# Nanobody substitutions against 3-methyl-2-oxobutanoate hydroxymethyltransferase

The target is 3-methyl-2-oxobutanoate hydroxymethyltransferase from Neisseria meningitidis serogroup A / serotype 4A.

Target sequence: MITVNTLQKMKAAGEKIAMLTAYESSFAALMDDAGVDVLLVGDSLGMAVQGRQSTLPVSLRDMCYHTECVARGAKNAMIVSDLPFGAYQQSKEQAFAAAAELMAAGAHMVKLEGGVWMAETTEFLQMRGIPVCAHIGLTPQSVFAFGGYKVQGRGGKAQALLNDAKAHDDAGAAVVLMECVPAELAKKVTESVSCPTIGIGAGVDCDGQVLVMHDMLGIFPGKTAKFVKNFMQGQSSIQAAVRAYVAEVKAKTFPAAEHIFAD

Starting nanobody, numbered sequentially: QVQLQESGGGLVQPGGSLRLSCAASGDTSSIFLLGWYRQSPGKQRELVATITNRGGADHVYSVKGRFTISRENAKNAWYLQMNSLKPEDTGVYYCHAVSRRVGGSWGQGTQVTVSS

Predicted complex (target, then binder):
């Protein structure tokens, strides 16, 4: 069983954390057997499963449903579930109520999006026994405030990202997740915090990597990001593709230069 | 820590065979994943084959049917049997092992050259 303590030990030992999204029992079981360490029940299901234009319409009920499905399939992997847009941003008390439902559905940790302004909520949840994955950098639930999906932390904004990561680490976050962050900045963040870091579009020096299942298997019908590698290329089965992902994350051959952002 | 040593490379004609070995020493009891990688001239290391501690073996499509990854638990050794070798198989072959207790380790590599 992968626990918060396991993730801390992996950081200390230099073993990279392999993380993938999962939304139902069969893929959860497949990924667990392939050696994926962490399964993310991501609100990305809004786009990848429900066919929506953003993650914003995903409900807490949807997240609980999919969390239950993944929990029935996984035996060893840790389950992290997204708090969906509108279920937690208003107050730390709102966040606790939603997080408690996800935990009851089978999550071992919840993921929330936001920098320093969410650190109080991270602390509130952590103090009450709910592990938190704090998602900083590009935060998809804020896509309309950002005006699109853009690289975060370039130029004069690099210090703000460092401050965001430190605030969550100080608040007791179990994991800091960085999306679409320059690789050198993500390295600095990883060296400056005590908790494990997990990257998506943040370079090889994070303590782990995450991808959306539909992207890395080459089945998402829309445009895919620069940081995506199609692991079905050169593999004869879905099982082999997932095992290749795990191997390449842990060997640090993924992400490669073509999958990262420079400052 | 885990130390890995590759051996068995060399010069071989097209259509020939080689058997690469990866010997592990140190804290080897918790190795759960081993991969063979190759680095062709001017290219990045690419995955060739993987094997888990449960015996599940996978080979990339370009070598499937020609290469076979295997393990010998008693010797803490893994092998890559390479048959029907082609010039495009030329490169430095590395093994990489992942252990729960000590993380991942690379070997030093062994050169395979396929030329007529």
């Amino acid at each position: 069983m992968i626990t918060v303590n396991t993730l801390q030990k992996m950081k200390a030992a230099g073993e990279k954390i392999a993380m993938l999204t999962a939304y139902e029992s069969s893929f959860a079981a497949l990924m667990d057997d392939a050696g994926v360490d962490v399964l993310l029940v991501g609100d990305s299901l809004g786009m990848a499963v429900q066919g929506r234009q953003s993650t914003l319409p995903v409900s807490l009920r949807d997240m609980c449903y999919h969390t239950e499905c993944v929990a029935r399939g996984a035996k060893n992997a840790m389950i992290v579930s997204d708090l969906p847009f509108g279920a937690y941003q208003q107050s730390k008390e709102q966040a606790f109520a939603a997080a408690a439902e996800l935990m009851a559905a089978g999550a071992h940790m919840v993921k929330l999006e936001g920098g320093v302004w969410m650190a109080e909520t991270t602390e509130f949840l952590q103090m009450r026994g709910i592990p938190v994955c704090a998602h900083i950098g590009l935060t998809p639930q804020s896509v309309f405030a950002f005006g699109g999906y853009k690289v975060q932390g370039r130029g004069g904004k690099a210090q703000a990202l460092l401050n965001d990561a430190k605030a969550h680490d100080d608040a007791g976050a179990a994991v800091v997740l960085m999306e679409c962050v320059p690789a050198e900045l993500a390295k600095k963040v990883t060296e400056s915090v005590s908790c494990p870091t997990i990257g998506i579009g943040a370079g090889v020096d994070c303590d782990g990597q995450v991808l959306v299942m539909h992207d890395m298997l080459g089945i998402f019908p829309g445009k895919t990001a620069k940081f995506v590698k199609n692991f079905m290329q050169g593999q004869s089965s879905i099982q082999a593709a997932v095992r290749a992902y795990v191997a390449e994350v842990k060997a640090k051959t993924f992400p490669a230069a073509e999958h990262i952002f420079a400052d | 820590q885990v130390q890995l040593q590759e051996s068995g490379g060399g010069l071989v004609q097209p259509g020939g065979s080689l058997r690469l070995s990866c010997a592990a020493s140190g804290d080897t009891s918790s190795i759960f994943l081993l991969g063979w990688y190759r680095q062709s001239p001017g290219k990045q290391r690419e995955l060739v084959a993987t094997i888990t501690n449960r015996g599940g073996a996978d080979h990339v499509y370009s070598v499937k049917g020609r290469f076979t990854i295997s393990r010998e638990n008693a010797k803490n050794a893994w092998y890559l049997q390479m048959n029907s070798l082609k010039p495009e198989d030329t490169g430095v072959y590395y093994c990489h092992a992942v252990s729960r207790r000590v993380g991942g380790s690379w070997g030093q590599g062994t050169q395979v050259t396929v030329s007529s």

All structures and binding effects here are predicted by computation, not measured.

## F32→V/L33→V/R100→L

Q: The binder's CDR1 residues F32 and L33 rest on target K250 and V246/A247 respectively, while CDR3's R100 grazes target E15. Do these substitutions strengthen, weaken or preserve binding?

A: They weaken it greatly, by this estimate, and no reliable pose emerges. Shorter CDR1 side chains may fail to reach the target helix, though no substitution is isolated.

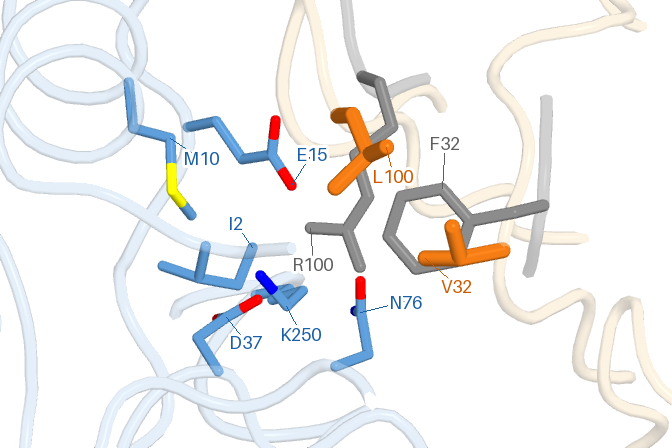
R100→L and F32→V near target E15, D37 and K250, with old side chains gray, new ones orange and target residues blue. Each close-up shows one of several predicted models, with close polar atoms joined by dashes; the text follows the consensus of the predictions, so the two can differ.

## L33→V/D58→N/S99→T

Q: Binder L33 touches target V246 and A247, and S99 brushes target E15. In CDR2, D58 contacts target A240 and forms a salt bridge with R243. Is this candidate worse than the parent sequence, our best design so far?

A: Yes, far worse in the prediction, with no dependable placement. Asparagine lacks the charge for that bridge, but the shortened residue 33 is also a suspect.

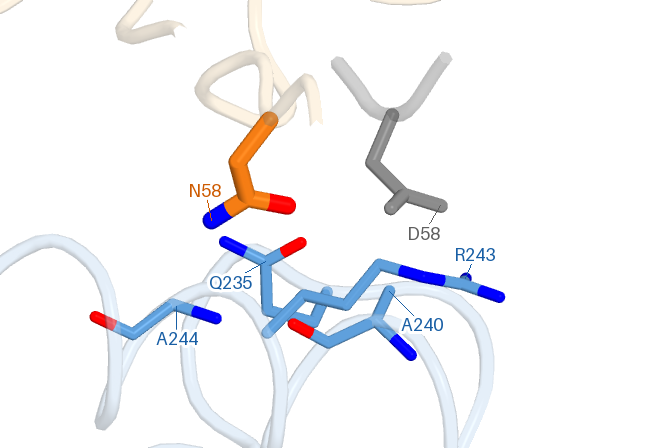
D58→N beside target A240 and R243.

## T50→S/H96→G/S99→D

Q: Binder H96 lies against target A251, while T50 and S99 skim target A247 and E15 respectively. Does this candidate undermine what the parent does well?

A: Yes, it is predicted to undermine it badly, leaving the pose uncertain. Glycine removes the side chain covering A251, and aspartate may repel E15.

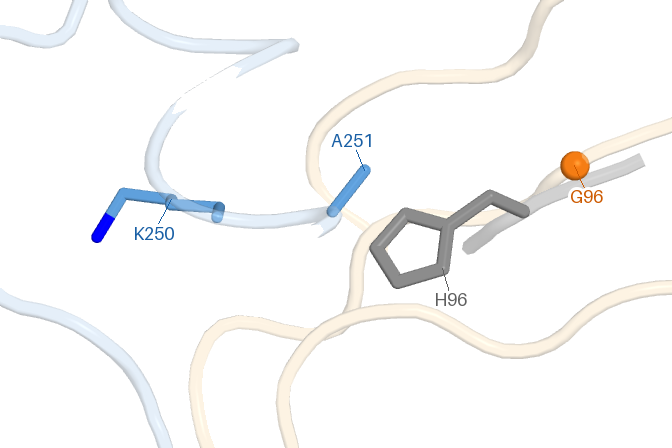
H96→G beside target K250 and A251.

## R54→K/G55→D/V102→S

Q: Binder R54 and G55, in CDR2, have no lasting target contact, and V102 grazes target A13. Do these substitutions push affinity up or down?

A: Up, in the model. Binder K54 forms a salt bridge with target D33, while D55 stays free and S102 still grazes A13. The bridge is a plausible but untested cause. This candidate becomes the parent sequence.

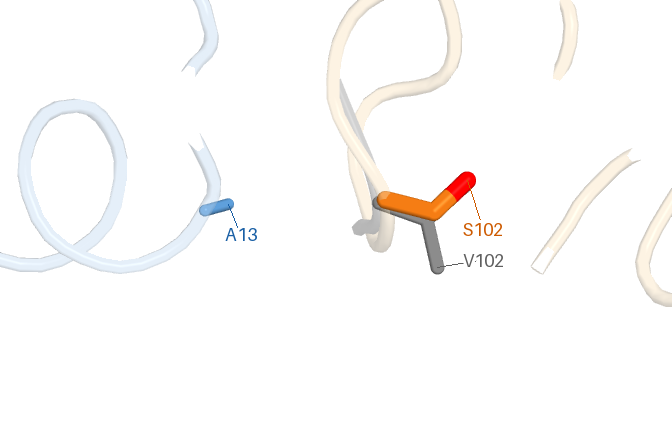
V102→S beside target A13.

## V98→I

Q: In CDR3, binder V98 sits against target E15 and K250. What is your best estimate for isoleucine here?

A: Predicted binding weakens sharply. I98 keeps K250 but loses E15, as does binder F32. In this parent, the extra methyl group may disturb how both loops meet E15.

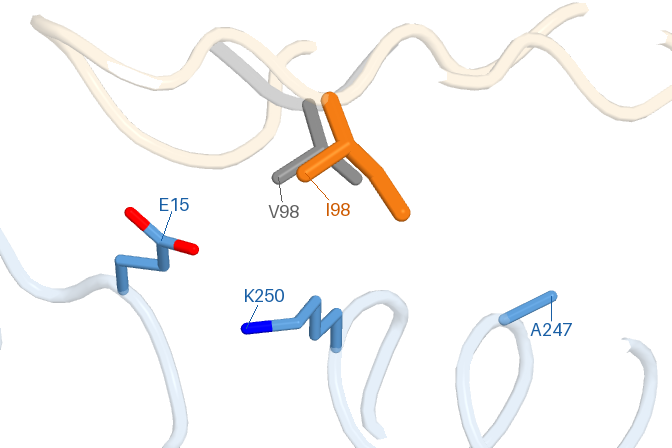
V98→I among target E15, A247 and K250.

## D58→Y

Q: Binder D58 touches target A240 and pairs with R243. Is the tyrosine variant worse at binding?

A: Yes, far worse, as computed. Y58 keeps A240 and binder L47 gains target A247, but the salt bridge is gone. This lone substitution suggests that negative charge beside R243 matters more than added bulk.

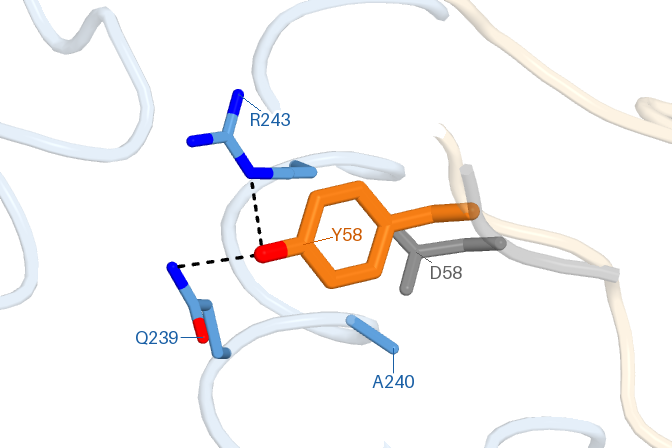
D58→Y near target Q239, A240 and R243.

## L33→D/R100→S/G104→D

Q: In this parent, binder L33 contacts target A247, and G104 brushes target G14. R100 forms salt bridges with target E15 and D37, near the like charge of K250. Does this candidate undermine the parent's binding?

A: Yes, severely, by prediction, and no credible pose is found. Aspartate is probably a poor partner for nonpolar A247, and serine cannot form salt bridges, but their effects cannot be separated.

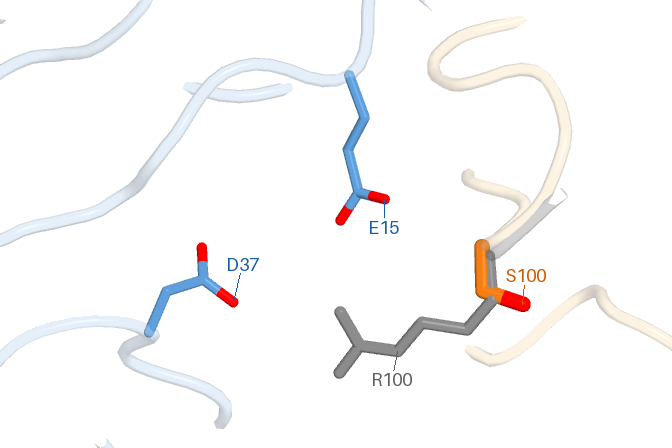
R100→S near target E15 and D37, with the candidate superimposed on the parent's pose.

## R101→F

Q: Binder R101, in CDR3, only skims target A13. Which way does phenylalanine move affinity?

A: Up, by this estimate. F101 nestles against target T6, K9 and M10, and makes a backbone hydrogen bond with E15. Binder R100 now lies against E15 and G103 bonds backbone to backbone with A13, although F32 and V98 let go of E15. The ring probably suits the nonpolar parts of this helix and steadies the loop. This becomes the parent sequence.

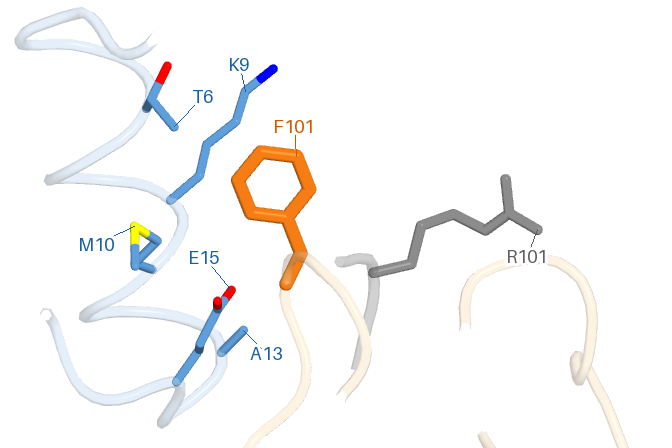
R101→F among target T6, K9, M10, A13 and E15.

## H96→Q/F101→S/G103→A

Q: Binder H96 covers target A251, F101 covers target T6, K9 and M10, and G103 hydrogen-bonds to target A13. Is binding strengthened, weakened or preserved?

A: Greatly weakened, the model says, with no trustworthy pose. Serine cannot replace the ring's nonpolar surface, though the other substitutions may contribute.

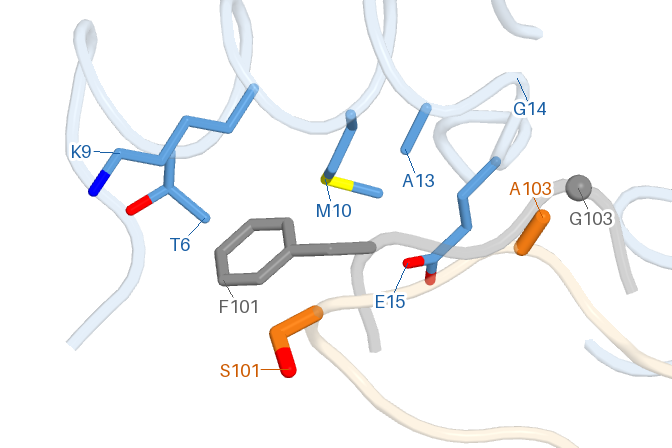
F101→S and G103→A near target T6, K9, M10 and A13.

## T52→S/S102→R/G103→E

Q: Binder T52 has no stable contact, S102 brushes target A13, G14 and E15, and G103 bonds to A13's backbone. Is this candidate worse than the parent?

A: No, their predicted binding is comparable. E103 keeps the backbone bond, touches target G14 and forms a salt bridge with K252, while S52 and R102 engage nothing new. An exposed bridge may barely repay the cost of displacing water. The parent stays.

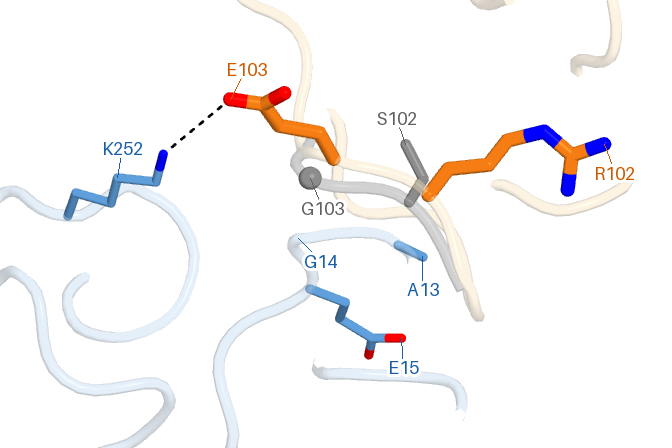
G103→E and S102→R near target A13, G14, E15 and K252.

## S99→A

Q: Binder S99 makes only glancing contact with target E15. Does alanine undermine the interface?

A: No, it keeps pace in the prediction. A99 still grazes E15, and binder L47 loses target E248. The hydroxyl seems dispensable, but the parent is retained.

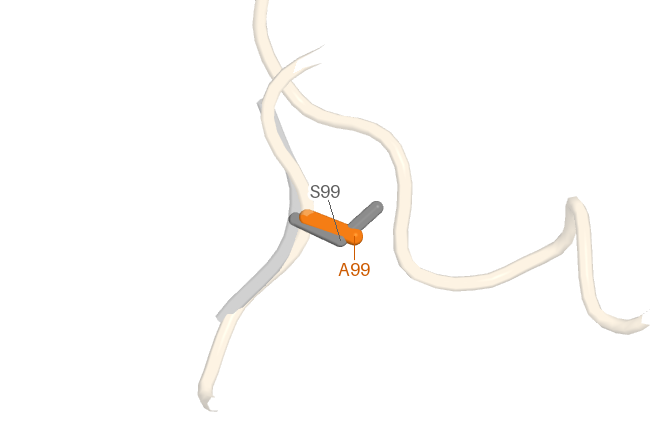
S99→A, with no target residue close enough to draw.

## K54→Y/D58→W/V98→L

Q: Binder K54 now only brushes target D33, D58 engages target A240 and R243, and V98 touches target K250. Does affinity go up or down?

A: Far down, as modelled, and the nanobody docks differently. Y54 hydrogen-bonds to target D32 and touches N76, W58 meets target Q239, and L98 moves to target R243 and A247. Losing the R243 salt bridge may again be costly, but the changed pose obscures individual effects.

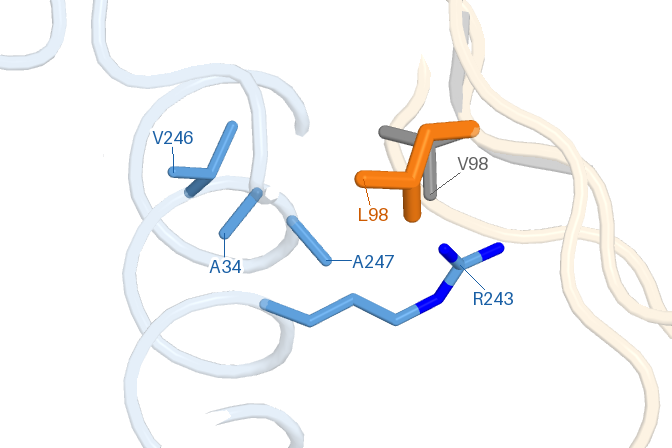
V98→L near target R243, V246 and A247, with the parent superimposed on the candidate's pose.

## L33→M/G56→N/V98→I

Q: Binder L33 touches target A247, V98 touches target K250, and CDR2's G56 has no steady partner. Do these substitutions strengthen, weaken or preserve binding?

A: They strengthen it, by this estimate. M33 spans target R243 and A247, N56 leans on R243, and I98 reaches both A247 and K250. Fuller coverage of this helix may explain the gain.

V98→I alone fared badly earlier. Its new neighbors may accommodate it, or E15's contacts with binder R100 and F101 may now make it harmless. All three substitutions enter the parent sequence.

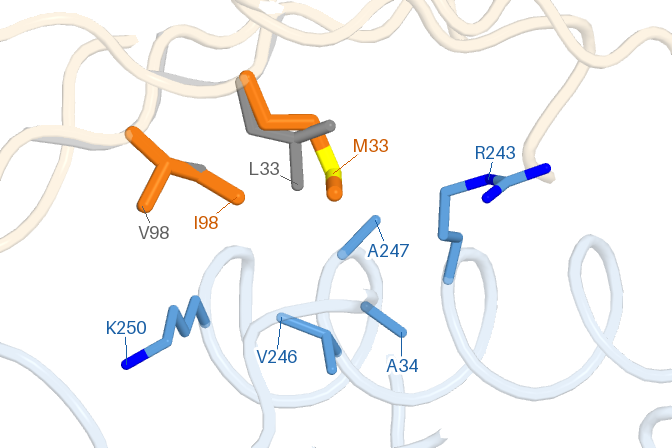
L33→M and V98→I along target R243, V246, A247 and K250.

## I98→F/F101→I/G103→L

Q: Binder I98 contacts target A247 and K250, F101 covers target T6, K9 and M10, and G103 bonds to target A13. Is this candidate worse at binding?

A: Yes, much worse by prediction, and the pose shifts. I101 holds no steady contact, L103 meets target M10, A13 and E15 without the backbone bond, and F98 meets target V246 and K250. Target A247 trades binder M33 for closer contact with Y37 and L47, which lose target T253 and E248 respectively. Hydrophobicity alone seems insufficient without the right shape.

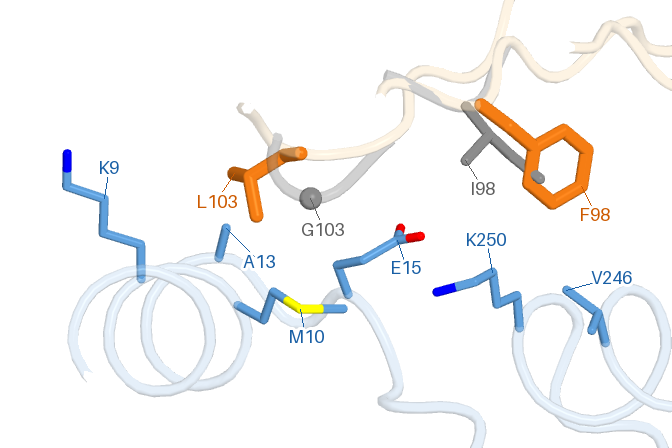
G103→L and I98→F near target M10, A13, V246 and K250, with the parent superimposed on the candidate's pose.

## T52→N

Q: Binder T52, in CDR2, lightly touches target R243. Does asparagine undermine the parent's binding?

A: No, it is expected to keep pace. N52 remains peripheral. Binder K54 gains a hydrogen bond to the backbone of target D33 while M33 loses target R243, perhaps an even trade. The parent stands.

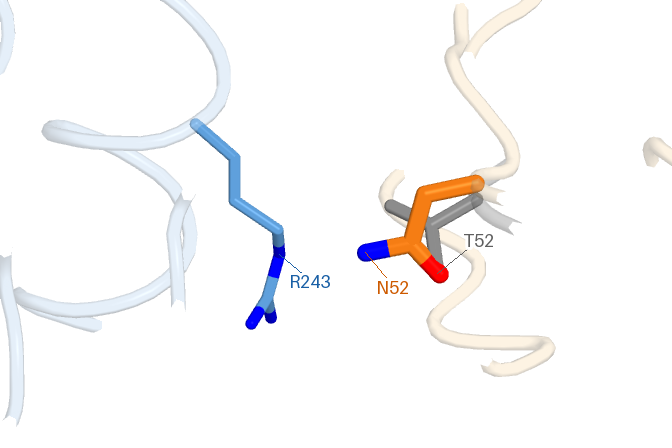
T52→N beside target R243.

## I98→V/R100→Y/G103→S

Q: Binder I98 touches target A247 and K250, R100 bridges to target E15 and D37 near K250, and G103 bonds to target A13. Does affinity rise or fall?

A: Neither, the prediction suggests. Y100 only grazes E15, V98 keeps just K250, and S103 retains the backbone bond and adds target G14. Binder M33 loses target R243, and Y37 loses target A251. Relief from K250's repulsion might offset the lost salt bridges, but the contacts do not fully explain the tie. The parent is kept.

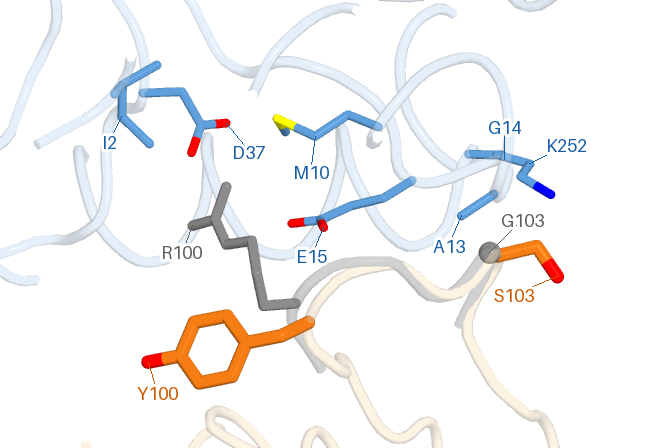
G103→S and R100→Y near target A13, G14, E15 and D37.

## K54→D/N56→D/S99→N

Q: Binder K54 forms a salt bridge with target D33, N56 rests on target R243, and S99 skims target E15. Is binding strengthened, weakened or preserved?

A: Weakened, by this estimate. D56 gains a salt bridge with R243 and N99 still skims E15, but D54 loses contact and binder G103 loses its bond to target A13. Repulsion between binder D54 and target D33 may contribute. None of these substitutions is kept.

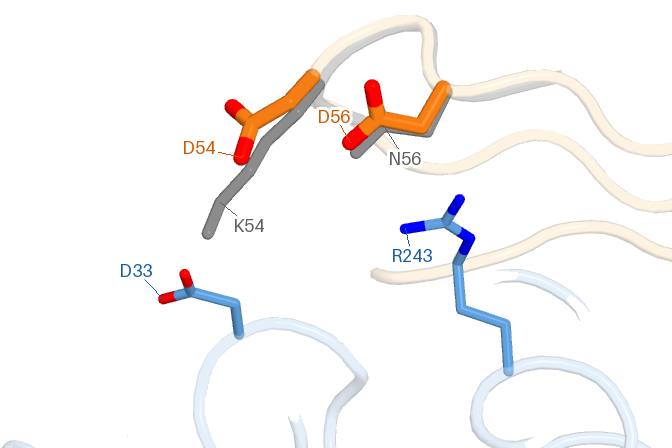
N56→D and K54→D near target R243 and D33.

## What the predictions favor

The best design carries L33→M/R54→K/G55→D/G56→N/V98→I/R101→F/V102→S. It is predicted to bind far better than the starting nanobody, with a confidently modelled interface.

Final sequence: QVQLQESGGGLVQPGGSLRLSCAASGDTSSIFMLGWYRQSPGKQRELVATITNKDNADHVYSVKGRFTISRENAKNAWYLQMNSLKPEDTGVYYCHAISRFSGGSWGQGTQVTVSS

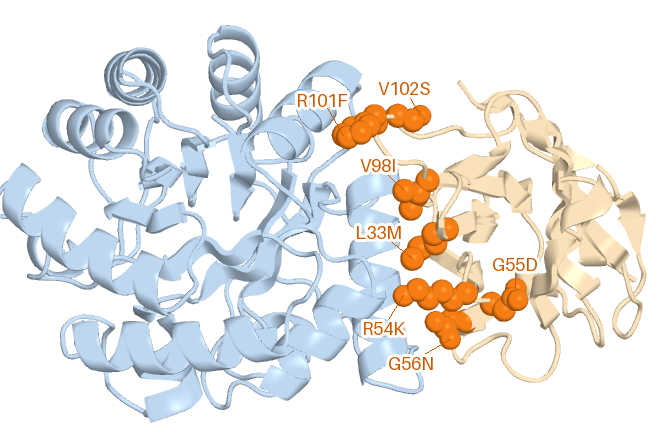
The final complex, with the target pale blue, the binder pale orange and side chains that differ from the start as orange spheres.

The predictions favor broad, largely nonpolar coverage of the target helix from A240 to A251. Binder F32, M33, H96 and I98 provide it, alongside framework Y37, L47 and W106. Other framework hydrogen bonds, never varied, join binder Y37, Q44, Y61 and K64 to target A247, E258, G234 and S236 respectively.

The clearest preferences, each supported by a single substitution, are an acidic binder residue 58 facing target R243 and an aromatic ring at 101 against target T6, K9 and M10. Lysine at binder 54 near target D33, asparagine at 56 and a backbone bond from 103 to target A13 are favored less certainly. Binder positions 52, 99 and 102 tolerate some variation, and even R100's salt bridges appear replaceable.

The predictions argue against removing the charge at binder 58 or the ring at 101. They also caution, from combined substitutions only, against shortening or charging 33, replacing H96 or making 54 acidic. Added bulk at 98 depends on its surroundings, and an extra salt bridge does not by itself ensure better predicted binding.